A tyrosine sits on one helix of the target, a winged helix DNA-binding protein from Eubacteriales, and the site examined here spans that helix, a second helix and nearby loops. The binder is a 125-residue nanobody, numbered sequentially rather than by an antibody scheme. All structures and outcomes are model predictions, untested by experiment.

Target sequence: MEKNMPAADSIEAYRAVYWGLEALYGLCAKACGLSEMEYWVLLSLHDGVETQSAISGVLGVSRQTVNSACKLLVKKGLLSMEALEDNLRVKHMRLTEAGQQFVQDYMEEIFRIEEDVWRAFSQAERAALVSLTRKYSALMQAALEKKK

Starting binder: QVQLQESGGGLVQPGGSLRLSCAASGLTSRIKFMGWFRQAPGKEREFVAMIVWSVGTTDYADSVKGRFTISRDNGKNTVYLQMDSLKPEDTAVYYCAAMLKVSLLLQDPDAYDSWGQGTQVTVSS

Predicted starting complex, target first:
Amino acid sequence: MEKNMPAADSIEAYRAVYWGLEALYGLCAKACGLSEMEYWVLLSLHDGVETQSAISGVLGVSRQTVNSACKLLVKKGLLSMEALEDNLRVKHMRLTEAGQQFVQDYMEEIFRIEEDVWRAFSQAERAALVSLTRKYSALMQAALEKKK
Amino acid sequence: QVQLQESGGGLVQPGGSLRLSCAASGLTSRIKFMGWFRQAPGKEREFVAMIVWSVGTTDYADSVKGRFTISRDNGKNTVYLQMDSLKPEDTAVYYCAAMLKVSLLLQDPDAYDSWGQGTQVTVSS
Repeated sequence: MEKNMPAADSIEAYRAVYWGLEALYGLCAKACGLSEMEYWVLLSLHDGVETQSAISGVLGVSRQTVNSACKLLVKKGLLSMEALEDNLRVKHMRLTEAGQQFVQDYMEEIFRIEEDVWRAFSQAERAALVSLTRKYSALMQAALEKKK
Repeated sequence: QVQLQESGGGLVQPGGSLRLSCAASGLTSRIKFMGWFRQAPGKEREFVAMIVWSVGTTDYADSVKGRFTISRDNGKNTVYLQMDSLKPEDTAVYYCAAMLKVSLLLQDPDAYDSWGQGTQVTVSS
């Protein structure tokens, strides 16, 4: 079981909780037969983000990382890319018919699970989780951008 | 309502090979994962291999990695287990199973919804 637990309000406790949640999403991707990056690329496409450059920006990862995941998704038949070539071009991505079916059959079940989990929270808890996570992110970003 | 039928079991010497087949019928469009499990006498059913139905991603028990290969025939509702370098400890009844829901419990037999009747594999000198 747990050994050497940090204090409940410490940054170490928060960090452990954060990485535990990250690991659960890794397992969700695995349950779909995908890598984590493949999962997030498909989710971004589902949400309307249609280019590798835009997905790279949303996910905070290199364009090479996004491109590698897209190639794997093309190989799986879930994604098609217009003009995906060796040189740099605007790449317009879309789900194939098989990709649309995959999202419906696998990823939408995960979305329903997320909704059920979310529904188990009170409205106040949901609002707090969103606002406090946003606050943490903003403070971290500000600290990392300090010039002094 | 998915029905599964295994075939291809038999008697083989150590180091030999067998190929098991599992034919699925019924509401096969509902299948999310297919798995192979085995049960030796007096032991609990244990995970062998699984495949994600749509995209073909696979996973294996450590005891069979590098020796066994699960695959699916495109256009057919049939899953195969190629078993190479067979050992006496591989002796068991092998079961095909299907899971009709997305789940994290991919190696847990209790999460699988449909089961075949099993096929005997015996590895003996």

Step 1 is L104F, in CDR3. The starting design has no reliable pose, so Leu104 has no contacts to assign. L104F on the binder: predicted binding up versus the start, and the edit is kept. Phe104 rests against the target's Leu27, Cys28, Ala31 and Ile113. A broad aromatic ring probably covers this hydrophobic patch better than leucine can.

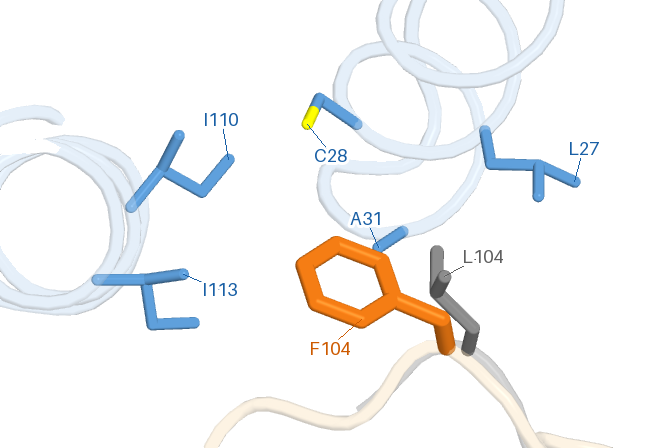
L104F beside target Leu27, Cys28, Ala31, Ile110 and Ile113, with the old side chain gray, the new one orange and target residues blue. The close-ups each come from a single predicted structure, whose polar contacts are dashed; only those that persist from model to model count as bonds in the text.

Step 2, F104H, replaces the ring lying on that patch. Per the model, F104H probably lowers affinity for the target. His104 reaches only Leu27, while the binder's Phe33 loses target Ala31 and its Val55 and Thr57 lose target Gly33. A smaller, polar ring seems a poor match for a greasy surface.

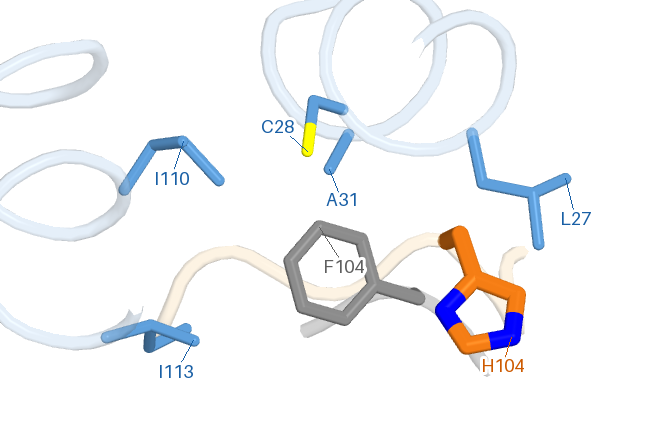
F104H with target Leu27, Cys28, Ala31, Ile110 and Ile113.

Step 3 is K32E, in CDR1. Lys32 lies against the target's Asp105 and Tyr106, and its backbone hydrogen-bonds to that tyrosine. If K32E is engineered into this binder, the target is expected to find it a far looser partner. The model no longer places the binder confidently. Reversing the charge beside Asp105 plausibly turns attraction into repulsion.

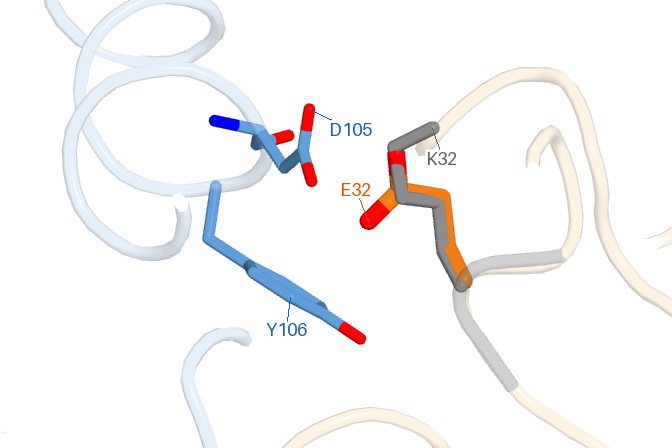
K32E, laid onto the earlier design's pose, with target Asp105 and Tyr106.

Step 4 is T57E, in CDR2. Thr57 touches the target's loop residue Gly33 and hydrogen-bonds to its backbone. T57E on the binder: predicted binding down versus the best design so far. The pose becomes uncertain. Glutamate is longer and cannot donate a hydrogen bond as threonine's hydroxyl can, so it may be unable to sit close to this backbone.

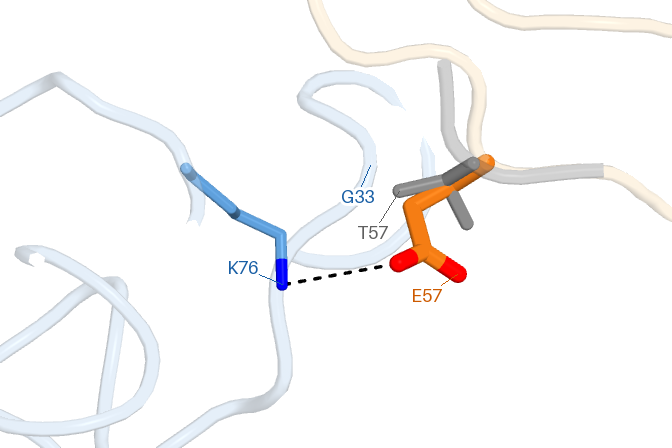
T57E with target Gly33 and Lys76.

Step 5 is F33V, in CDR1, where Phe33 contacts the target's Ala31 and Tyr106. Per the model, F33V probably leaves affinity about the same, and it is not kept. Val33 makes no lasting contact, and binder Phe104 loses target Ile113. However, the target's Glu109 gains a salt bridge with binder Lys32 and a hydrogen bond with the backbone of binder Val102, and binder Val52 meets target Cys32. These shifts may offset the missing ring.

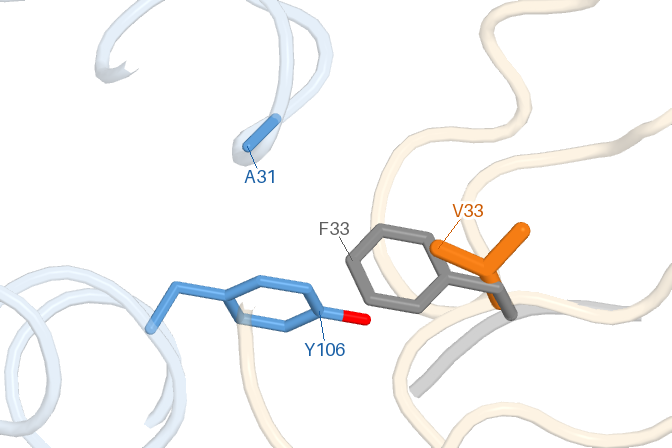
F33V with target Ala31 and Tyr106.

Step 6, F33A, trims the same ring on Ala31 and Tyr106 to a methyl group. With F33A engineered in, the target should, by prediction, find the binder an essentially unchanged partner, so Phe33 stays. Ala33 has no stable contact, though the binder's Leu106 now leans on target Ala31. Phenylalanine here apparently contributes little that cannot be made up elsewhere.

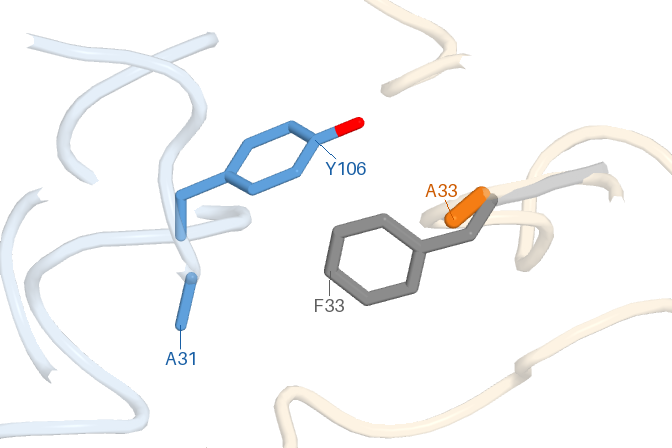
F33A with target Ala31 and Tyr106.

Step 7 pairs S54D with T57I, both in CDR2. Ser54 sits against the target's Phe102 and Tyr106, with a backbone hydrogen bond to the latter, and Thr57 holds target Gly33. S54D and T57I on the binder: predicted binding sharply down versus the best design so far. No dependable pose remains. Aspartate puts a charge against aromatic rings and isoleucine removes a hydroxyl; either or both could be responsible.

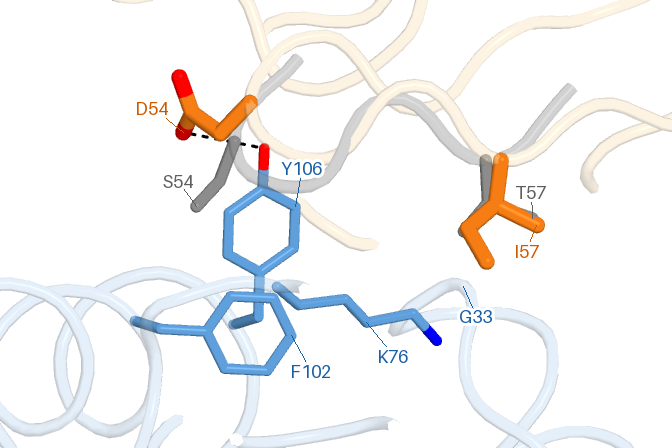
S54D and T57I with target Gly33, Lys76, Phe102 and Tyr106.

Step 8 is V102E, in CDR3. The binder's Val102 nestles against target Tyr106 and Glu109. Per the model, V102E probably lowers affinity a great deal. The complex has no trustworthy pose. A likely reason is that a carboxylate replaces a nonpolar contact right beside the target's own Glu109.

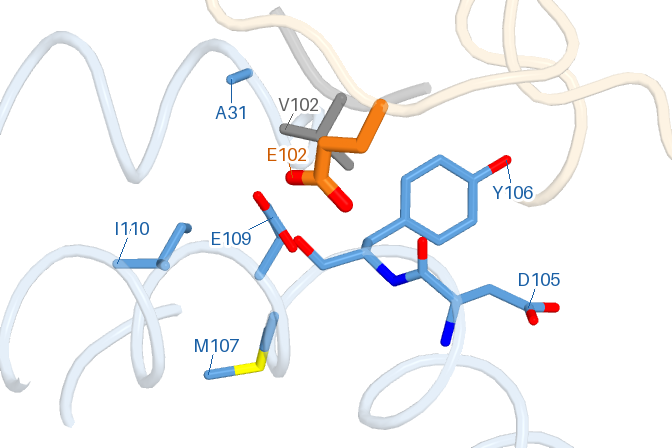
V102E with target Ala31, Asp105, Tyr106, Glu109 and Ile110.

Step 9 is V52M, in CDR2, where Val52 touches the target's Gly33 and Tyr106. If V52M is built in, the target is expected to find the binder a much looser partner. The model cannot settle on a pose. Methionine is also hydrophobic, so the trouble is probably shape: a long chain in a space that suits a short, branched one.

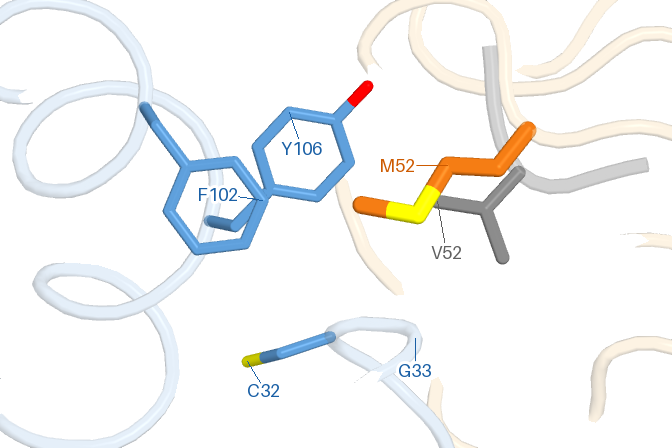
V52M with target Cys32, Gly33, Phe102 and Tyr106.

Step 10 combines K101R and F104L in CDR3. Lys101 has no persistent target contact, while Phe104 covers target Leu27, Cys28, Ala31 and Ile113. K101R and F104L on the binder: predicted binding down versus the best design so far. The pose is again unreliable. Losing the ring is a plausible cause, given step 1, but this pair does not separate it from the effect of arginine.

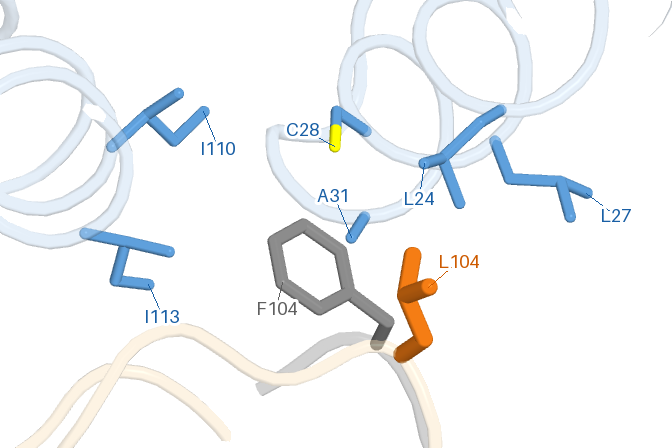
F104L with target Leu24, Leu27, Cys28, Ala31, Ile110 and Ile113.

Step 11 combines S54A in CDR2 with L105E in CDR3. Ser54 contacts target Phe102 and Tyr106, and the binder's Leu105 has no regular contact. Per the model, the pair probably boosts affinity, and both edits join L104F in the best design so far. Ala54 keeps the same packing and the backbone hydrogen bond to Tyr106, while Glu105 stays clear of the target. The contacts do not explain the gain. A methyl may suit the aromatic neighbors, or glutamate may suit an exposed position, but neither edit can be credited alone.

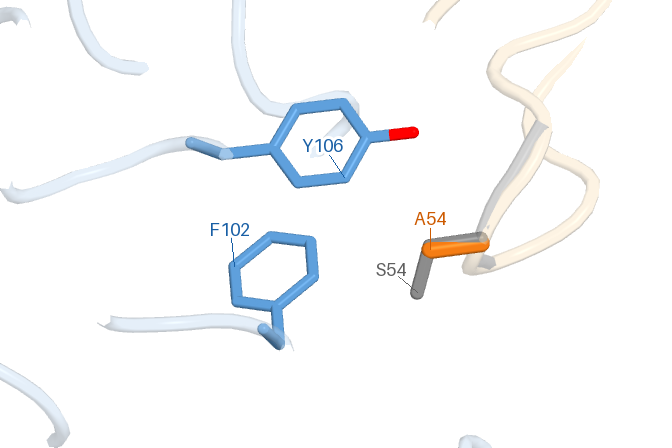
S54A with target Phe102 and Tyr106.

Step 12 is A111S, at a CDR3 position with no steady hold on the target. With A111S engineered in, the target is predicted to find the binder much the same partner, and Ala111 stays. Ser111 makes no steady contact either, so the added hydroxyl presumably has little to act on.

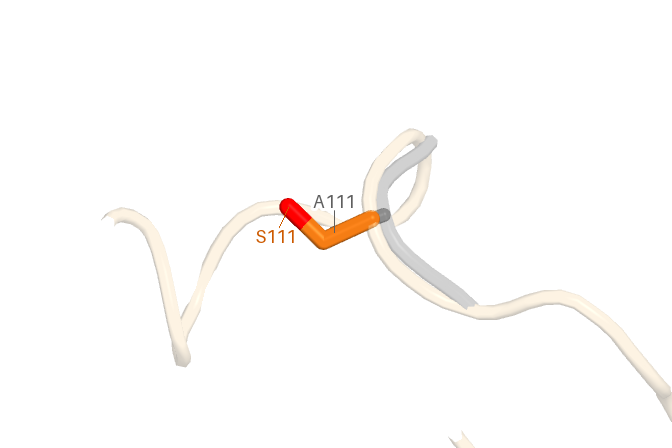
A111S, with no target residue near enough to draw.

Step 13 is F104L alone. Phe104 now touches the target's Ile110 as well as Leu27, Cys28, Ala31 and Ile113. F104L on the binder: predicted binding down versus the best design so far. Leu104 retains Leu27 and Cys28 but misses Ala31 and both isoleucines. Taken with the histidine variant, this suggests the patch needs both breadth and hydrophobicity.

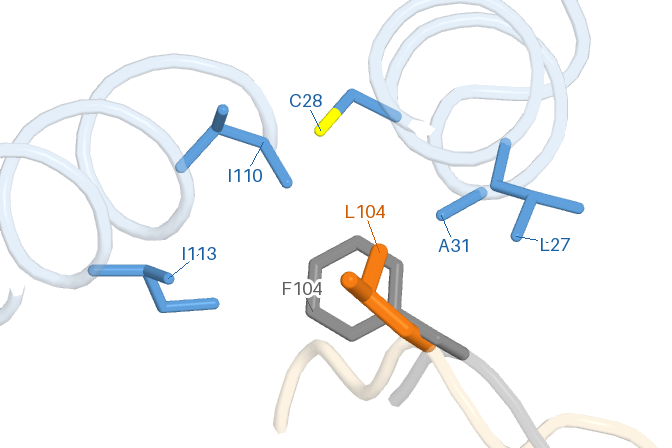
F104L with target Leu27, Cys28, Ala31, Ile110 and Ile113.

Step 14 is L106F, in CDR3. The binder's Leu106 only grazes target Lys30 and Ala31. Per the model, L106F probably lowers affinity. Phe106 presses on Lys30, but the binder's Phe33 loses target Tyr106. Extra bulk at this edge may push the neighboring contacts out of place.

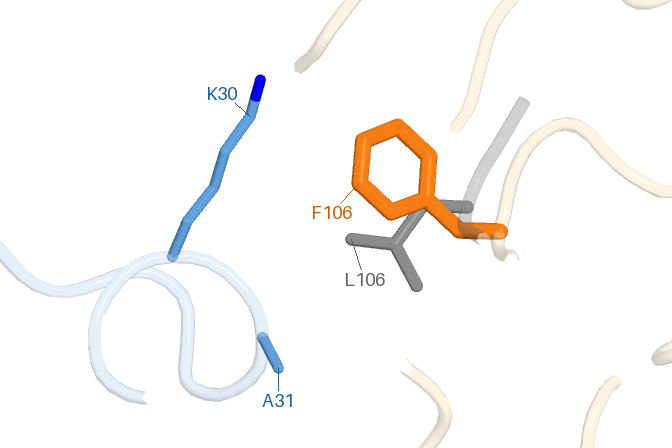
L106F with target Lys30 and Ala31.

Step 15, F33Y, adds a hydroxyl to the CDR1 ring that contacts target Ala31 and Tyr106. If F33Y is engineered in, the target is expected to find the binder a far tighter partner, and the edit is kept. Tyr33 preserves both contacts and adds a hydrogen bond to the backbone of Ala31. The ring probably holds its hydroxyl where a backbone carbonyl can accept the bond, something phenylalanine, valine and alanine side chains cannot offer.

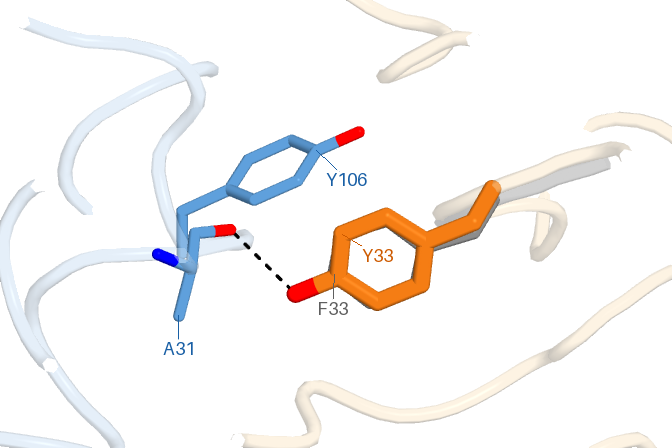
F33Y with target Ala31 and Tyr106.

Step 16 is Y33R, replacing the tyrosine that bonds to target Ala31 and rests on Tyr106. Y33R on the binder: predicted binding far down versus the best design so far. Arg33 still touches Ala31 and bonds to its backbone, and binder Leu106 gains contact with Ala31, but position 33 no longer packs on Tyr106. The hydrogen bond alone seems insufficient. It may pay off only when a rigid ring presents it, and a positive charge near target Lys30 could add a cost.

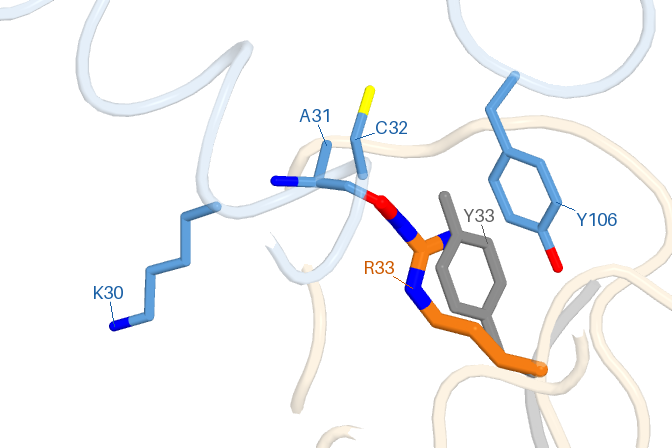
Y33R with target Lys30, Ala31, Cys32 and Tyr106.

The overall best is the design from step 15, carrying F33Y, S54A, L104F and L105E. It has a confidently modelled interface, and its predicted binding is far better than the start's.

Final binder: QVQLQESGGGLVQPGGSLRLSCAASGLTSRIKYMGWFRQAPGKEREFVAMIVWAVGTTDYADSVKGRFTISRDNGKNTVYLQMDSLKPEDTAVYYCAAMLKVSFELQDPDAYDSWGQGTQVTVSS

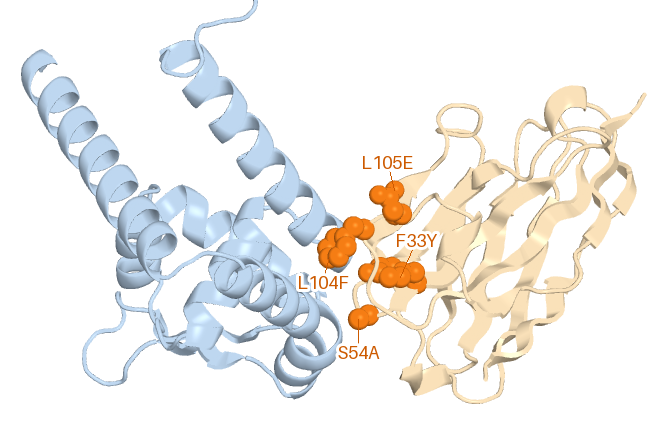
The final complex, with the target pale blue, the binder pale orange and side chains that differ from the start as orange spheres.

The predictions favor a binder that surrounds the target's Tyr106 and covers the neighboring hydrophobic patch. Around that tyrosine, they favor lysine at binder position 32, beside target Asp105, compact valines at 52 and 102, and a small uncharged residue at 54. Position 33 does best with tyrosine, which combines ring packing with a hydrogen bond to the target's Ala31 backbone. Position 104 does best with phenylalanine, spanning target Leu27, Cys28, Ala31, Ile110 and Ile113, and 57 with threonine, bonded to target Gly33. Binder Val55, against target Gly33, Lys76, Leu78 and Phe102, and binder Asp59, salt-bridged to target Lys30, complete the interface, though neither is varied here. On the binder, the predictions argue against glutamate at 32, 57 or 102, arginine at 33, a smaller or more polar side chain at 104, and extra bulk at 52 or 106.